Recognition of a DUF669 protein surface by a helical minibinder

A surface that mixes exposed backbone with hydrophobic and charged side chains poses a double problem: a partner must cover the nonpolar parts while replacing the hydrogen bonds that polar groups lose with their water. The site considered here, formed by strands, loops and helical segments of a DUF669 domain-containing protein from a Chloroflexota bacterium, was of this kind.

Target sequence: MEEAYIPGDFNVEEEFKPEPLVPQGTYHGHVTAVSYDPDQNAVVWQITLNENGGVKSDGETPIDGSILYYRNFLPREGDENELTRDGRMTKRQAKINMLRRFCDAMGVDMSTPARIAEAIRNTEWVGLHVDVQVGIREYEGQVTNEIRRMTAVSFMGKEK

Starting sequence of the 64-residue binder: DFREYLRKYQKYFFLNQGRRGDIDLAQKNFIRYARNRGVDVTEEDEKEIRRIIEEAYEELRKEL

A model of the two together, with the target as the first chain:
């Protein structure tokens, strides 16, 4: 009777249910956190969906309140020595161009590592409102939501 | 109009910023963001932004 008993009765293989998915489409949300992931060398934007209504793929879980992530992969050492798959530019230049377009779409300044670090430290971008294009990504049999595109909500407030 | 935007969405700016008197930071952050979006933020605008933020903070406090 020298057992190391873990109480409870469960079976992960029998009880696992994948999380329901947000259907593909465009949704309203806001930035709830921004951080830097040193492993990926990426800025990670946490977006919470709000004021959309509707339910996920299970027909019952609300879409609003869903948390999704968007990543900006920053230039890293060595990227200037590799070309993109289509050979048109270096990986460094491609990342710079994509980051510039993201900054323009969002109205934020991510021009240097120091600026990014300052903004994250000061929670500068938390609370910003965004429209996100949500997609579904399949990788090695697993299906998850991803944000394909993110743009800031306009100050205009009117249709025109 | 940045003022209508702020009034409509003000509660989301306080999720982490306004709970401990971070109203100064919230104002600073929104002014910087507005300027990045091309708004010519005047001193009078800064005061109005502050007023909107303070009113939103008081509404949030009453719910706690």
């Amino acid at each position: 009777m020298e057992e190391a008993y873990i109480p409870g009765d469960f079976n992960v293989e029998e009880e696992f249910k994948p999380e329901p998915l947000v259907p593909q489409g465009t949704y309203h949300g806001h930035v709830t956190a921004v951080s830097y992931d040193p492993d990926q060398n990426a800025v990670v934007w946490q977006i919470t969906l709000n004021e959309n209504g509707g339910v996920k793929s299970d027909g019952e879980t609300p879409i609003d309140g869903s948390i999704l992530y968007y990543r900006n992969f920053l230039p890293r050492e060595g990227d200037e020595n590799e070309l993109t798959r289509d050979g048109r530019m270096t990986k460094r230049q491609a990342k710079i161009n994509m980051l510039r377009r993201f900054c323009d779409a969002m109205g934020v300044d991510m021009s240097t590592p120091a600026r990014i670090a300052e903004a994250i430290r000061n929670t500068e971008w938390v609370g910003l409102h965004v429209d996100v294009q949500v997609g579904i990504r399949e990788y090695e049999g697993q299906v998850t939501n991803e944000i394909r595109r993110m743009t800031a909500v306009s100050f205009m407030g009117k249709e025109k | 109009d940045f003022r209508e935007y702020l009034r409509k969405y003000q509660k989301y700016f306080f999720l982490n910023q306004g709970r401990r008197g971070d109203i100064d930071l919230a104002q600073k952050n929104f002014i910087r963001y507005a300027r990045n979006r091309g708004v010519d933020v005047t001193e009078e605008d800064e005061k109005e932004i502050r007023r909107i933020i303070e009113e939103a903070y008081e509404e949030l406090r009453k719910e706690l």

All structures were computed, and every change in binding reflected a model's assessment of the predicted interface rather than a measurement. Each round introduced substitutions into the parent, the best design up to that point.

In round 1, Y5F made predicted affinity fall sharply. Tyr5, in the binder's first helix, had lain against the target's His129, Val153 and Phe155 and hydrogen-bonded to the His129 backbone. The variant could not be placed reliably. Since phenylalanine lacks only the hydroxyl, that group probably helped to position the helix.

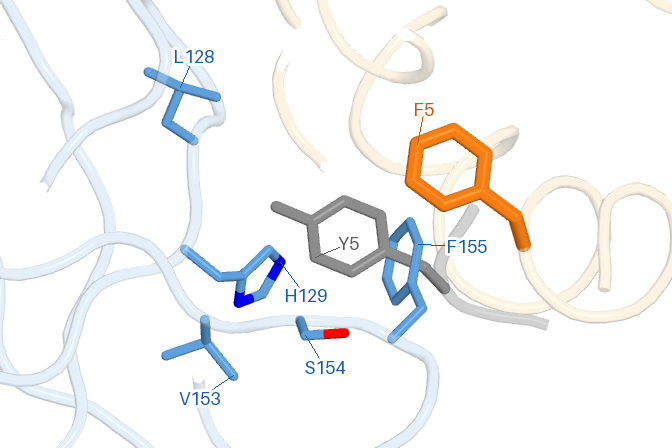
Y5F near target His129, Val153 and Phe155, with the old side chain gray, the new one orange and target residues blue. Each close-up shows one of several predicted models, with close polar atoms joined by dashes; the text goes by what most predictions agree on, which may be fewer bonds.

Round 2 introduced D1M, which was expected to enhance affinity. The binder's terminal aspartate had made backbone hydrogen bonds with target Phe155 and Met156; methionine instead rested against Met156, a plausible nonpolar match. Nearby contacts rearranged, and binder Lys8 gained a salt bridge to target Glu51. This variant became the parent.

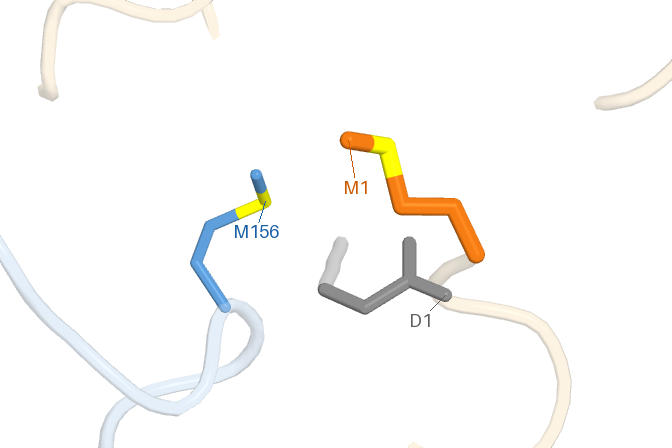
D1M beside target Met156, with the old binder laid onto the new pose.

The predicted effect of Y5S, K8L, F30Y and R37E in round 3 was strongly negative, and no dependable complex emerged. The set removed the Tyr5 ring and the Lys8 salt bridge, and reversed the charge of binder Arg37, which had paired with target Glu159. Any of these could have contributed.

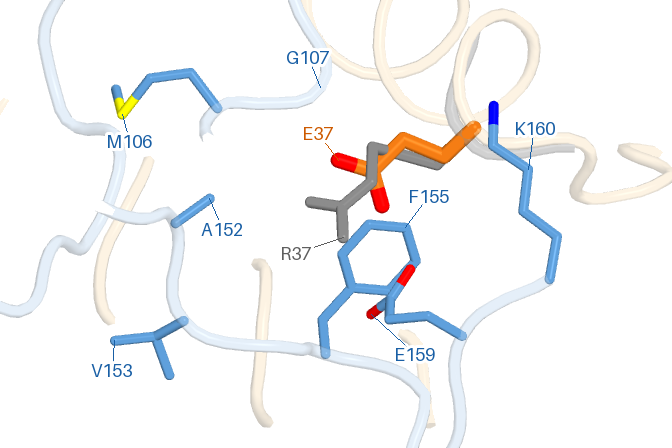
R37E laid onto the earlier pose, near target Gly107, Phe155 and Glu159.

With Y33N in round 4, predicted affinity fell steeply. Tyr33, in the second helix, had touched target Gly107, Val108, Leu128 and Phe155 and bonded to the Met106 backbone. Asparagine retained Leu128 and found the Glu124 backbone, but covered less surface. Binder Tyr5 also lost its hold on target His129, so the cost may have extended across both helices.

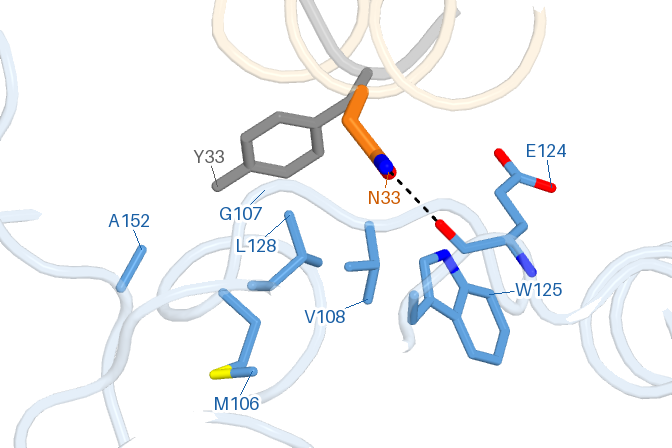
Y33N among target Met106, Gly107, Glu124 and Leu128.

Round 5 combined K8L, Y12Q, R32H and V39F and was predicted to be very harmful, leaving the binding mode uncertain. In the parent, Lys8 and Arg32 had formed salt bridges, while Tyr12 had lain against target His30 and His129. Their loss could not be separated from the added bulk at position 39, beside target Phe155.

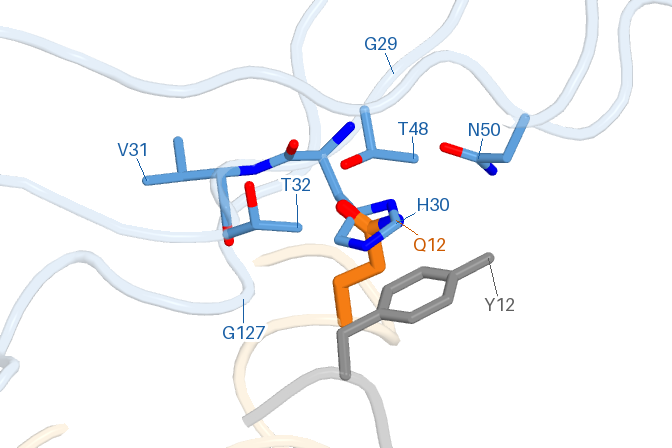
Y12Q laid onto the earlier pose, near target His30 and Asn50.

F13K, L25I, R37K and G38A, in round 6, were expected to reduce affinity greatly. Binder Phe13 had contacted target Val126, Leu25 had met Asn122, and Arg37 had reached Gly107, Phe155 and Glu159. Without a trustworthy model of the variant complex, no single cause could be assigned.

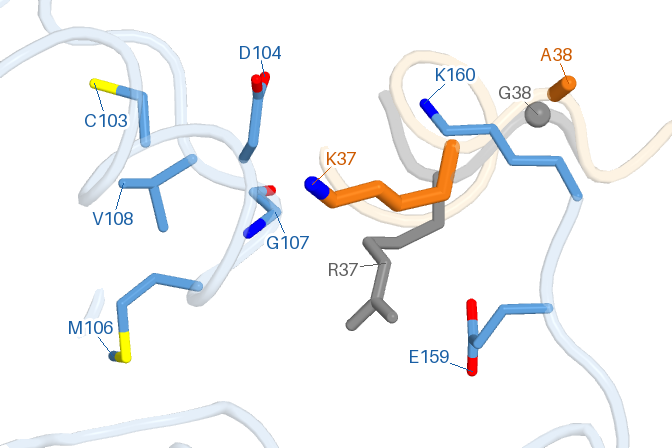
R37K and G38A laid onto the earlier pose, near target Gly107, Glu159 and Lys160.

In round 7, Q17H lowered predicted affinity. The binder's glutamine had hydrogen-bonded to target Thr123, whereas histidine leaned on Val126. In this parent, the new contact apparently did not repay the lost bond.

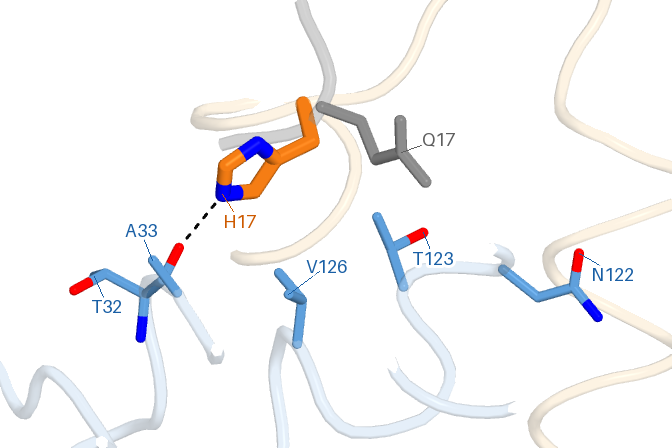
Q17H near target Thr123 and Val126.

Round 8 brought Y9F, F13R and Y33N together, with a strongly negative predicted effect. All three altered aromatic residues facing the target's Val126 to His129 segment, and the variant had no well-defined placement from which to judge their separate roles.

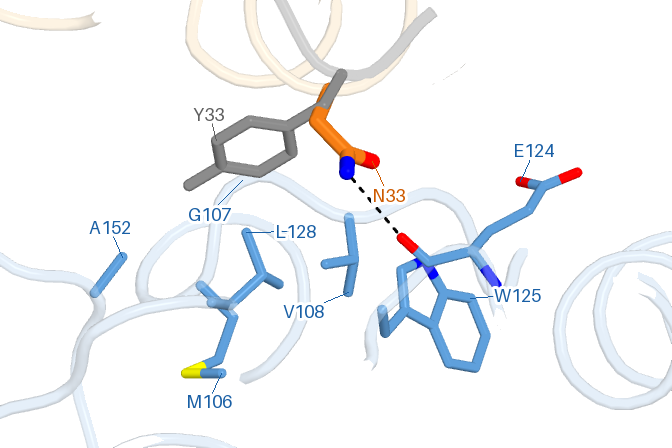
Y33N with target Met106, Val108, Glu124 and Leu128.

Predicted affinity dropped far below the parent's with Y5D, F13N and R32Q in round 9. Two rings gave way to small polar groups, and the charge that had paired with target Glu118 and Glu124 disappeared. The model found no convincing arrangement, perhaps because packing and ion pairing were lost together.

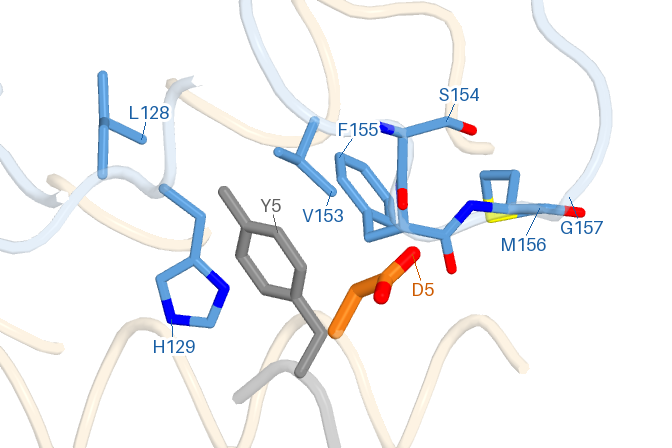
Y5D laid onto the earlier pose, near target His129, Val153 and Phe155.

R20K, in round 10, was predicted to be very harmful and left the complex poorly defined. Arg20 lay in a binder loop without a persistent target contact, and lysine preserved its charge. The contacts did not explain this result.

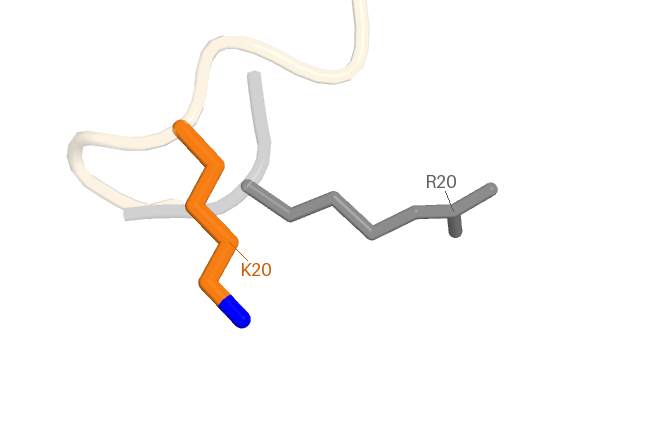
R20K, with no target residue close enough to be drawn.

In round 11, R32Y was expected to reduce affinity severely. Binder Arg32 had sat near the like charge of target Arg115, but also bridged to Glu118 and Glu124. With tyrosine, no reliable complex was predicted, suggesting that the attractions had outweighed the repulsion.

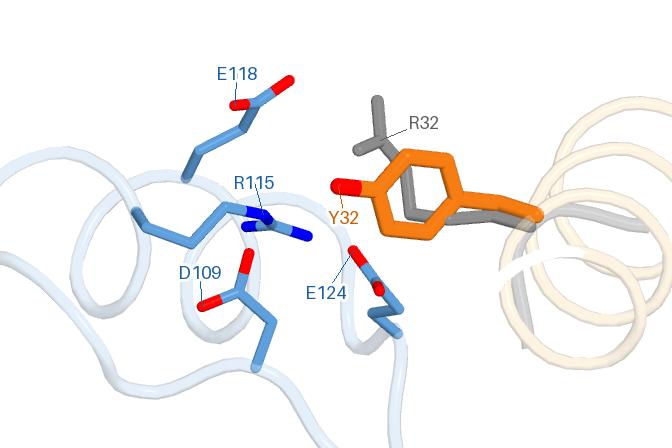
R32Y laid onto the earlier pose, near target Arg115, Glu118 and Glu124.

Y12L in round 12 caused a large fall in predicted affinity and left the binder's placement in doubt. Tyr12 had contacted target His30 and His129 and hydrogen-bonded to Asn50. Leucine offers neither a flat ring nor a hydroxyl, so hydrophobicity alone seemed insufficient here.

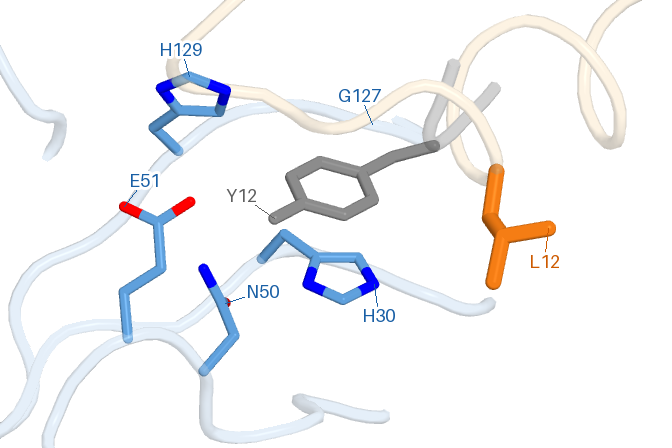
Y12L laid onto the earlier pose, near target His30, Asn50 and His129.

Round 13 combined Y9F, L15E and Y33N, and predicted affinity rose. The binder shifted: Phe9 kept a backbone hydrogen bond to target His129 and now lay against His129, Val153 and Phe155, while Tyr5 released His129. Asn33 bonded to the target's Glu124 backbone, and binder Lys11 paired with Glu51. Glu15 made no lasting contact. Y33N, unfavorable alone, was thus accommodated in combination, and all three substitutions passed into the new parent.

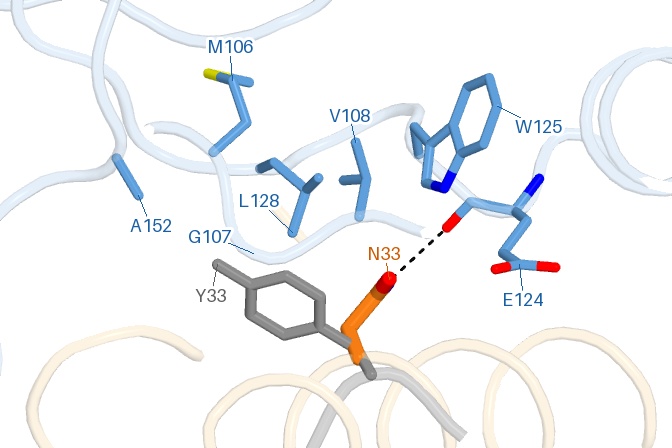
Y33N near target Gly107, Glu124, Trp125 and Leu128.

The predicted effect of N16A in round 14 was strongly negative. Binder Asn16 had hydrogen-bonded to target His30 and fitted against Val126 and Gly127, all of which alanine only grazed. Binder Phe13 also lost its backbone bond to Gly127, suggesting that Asn16 had steadied this part of the first helix.

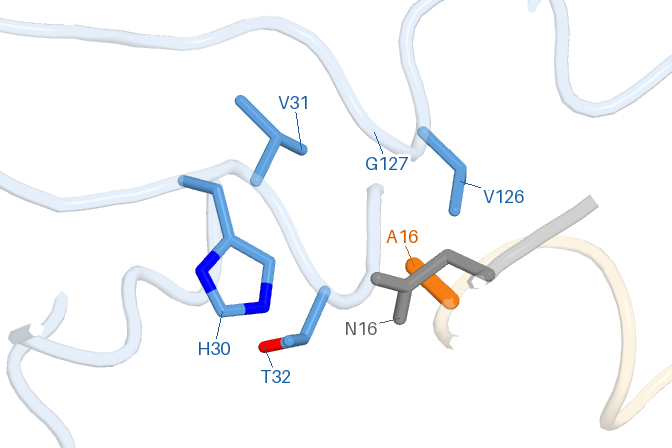
N16A near target His30, Val126 and Gly127.

In round 15, F9I, K11M, F13R and R20S were expected to reduce affinity greatly. In a shifted pose, binder Arg13 formed hydrogen bonds with target Thr123. However, Ile9 touched only Gly127, Met11 could not pair with Glu51, and Ser20 lost the bond to Thr123 that Arg20 had made in this parent.

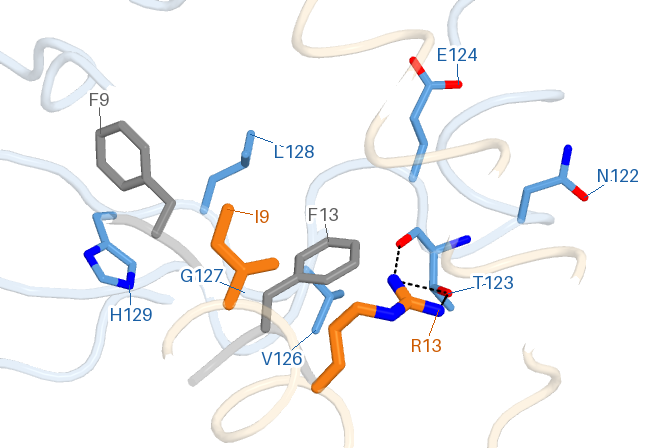
F13R and F9I near target Thr123, Val126 and Gly127, with the old binder laid onto the new pose.

F13R alone, in round 16, was predicted to be helpful and was carried forward. Phe13 had covered target Val126, Gly127 and Leu128. Arginine kept the Val126 contact and bonded to the Thr123 side chain and the backbones of Thr123 and Val126, a setting that probably suited its long chain and multiple donors. The binder moved, restoring the hold of Tyr5 on target His129.

The loss in round 15 therefore pointed to the other three substitutions as a group. The new parent also differed from the round 8 variant only by L15E, which showed that Glu15 mattered to the prediction in this background, although the contacts offered no reason.

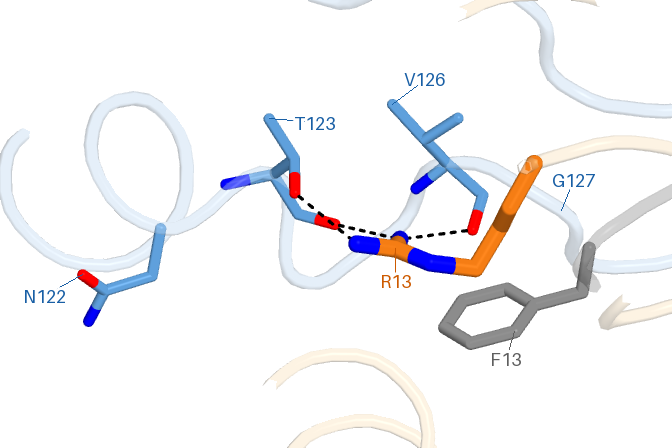
F13R near target Thr123 and Val126, with the old binder laid onto the new pose.

With R3E, N16A, Q17H and I31V in round 17, predicted affinity rose, and the variant became the parent. Ala16 gave up a hydrogen bond to the target's Thr32 backbone, His17 gained contact with Thr123, and positions 3 and 31 had no regular target partners. N16A and Q17H had each been unfavorable earlier, but by now Asn16 no longer bonded to His30, nor Gln17 to Thr123. There may have been less to lose, though no substitution could be credited individually.

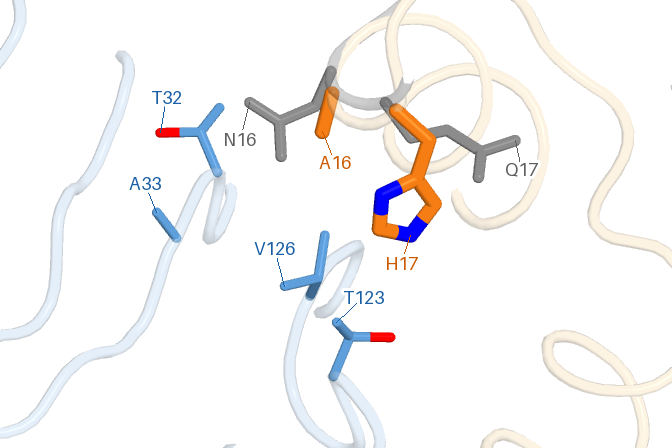
N16A and Q17H near target Thr32, Thr123 and Val126.

Round 18 introduced F9Y, Y12D, R37M and K47A, and predicted affinity fell sharply. Binder Tyr9 lacked the contact with target Leu128, and Asp12 kept His30 but lost Asn50, Gly127 and His129. Met37 still met Gly107 and Phe155, without arginine's bond to the Val153 backbone. Position 47, in the third helix, made no sustained contact. The losses plausibly added together.

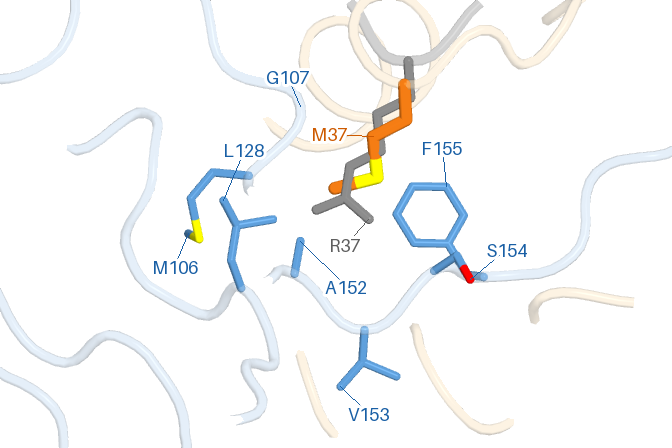
R37M near target Gly107, Val153 and Phe155.

The best design overall came from round 17, with predicted affinity far above that of the start and a confidently modelled interface. It carried D1M, R3E, Y9F, F13R, L15E, N16A, Q17H, I31V and Y33N.

Final sequence: MFEEYLRKFQKYRFEAHGRRGDIDLAQKNFVRNARNRGVDVTEEDEKEIRRIIEEAYEELRKEL

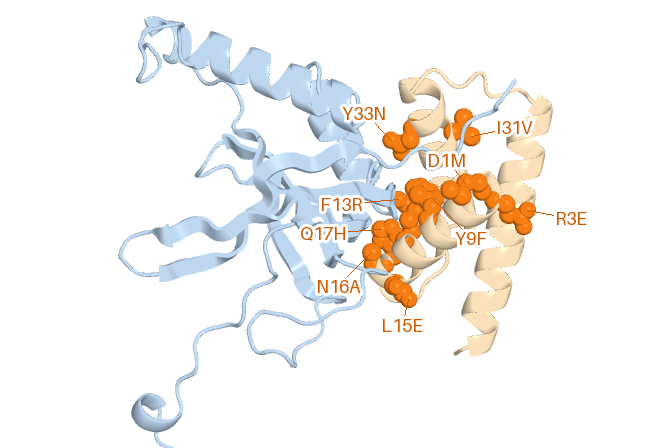
The final complex, with the target pale blue, the binder pale orange and side chains that differ from the start as orange spheres.

The predictions favored a first helix combining aromatic packing with hydrogen bonds: Tyr5 against target His129 and Phe155, Phe9 over Gly127 and Leu128, and Tyr12 at His30 and Asn50. Binder Lys8 supplied a positive charge for target Glu51, and Arg13 supplied donors for Thr123 and Val126. On the second helix, the favored design used the amides of Asn29 and Asn33 to engage the target backbone from Asn122 to Glu124, Arg32 to pair with Glu124, and Arg37 to span Gly107, Val153 and Phe155. Met1 and Glu15 were favored outside this core.

The predictions argued against removing the hydroxyl at position 5, making position 12 aliphatic, or exchanging Arg32 for tyrosine or Arg20 for lysine. Choices at positions 13, 16, 17 and 33 fared differently with the surrounding sequence, and were best judged afresh whenever the modelled binder shifted on its target.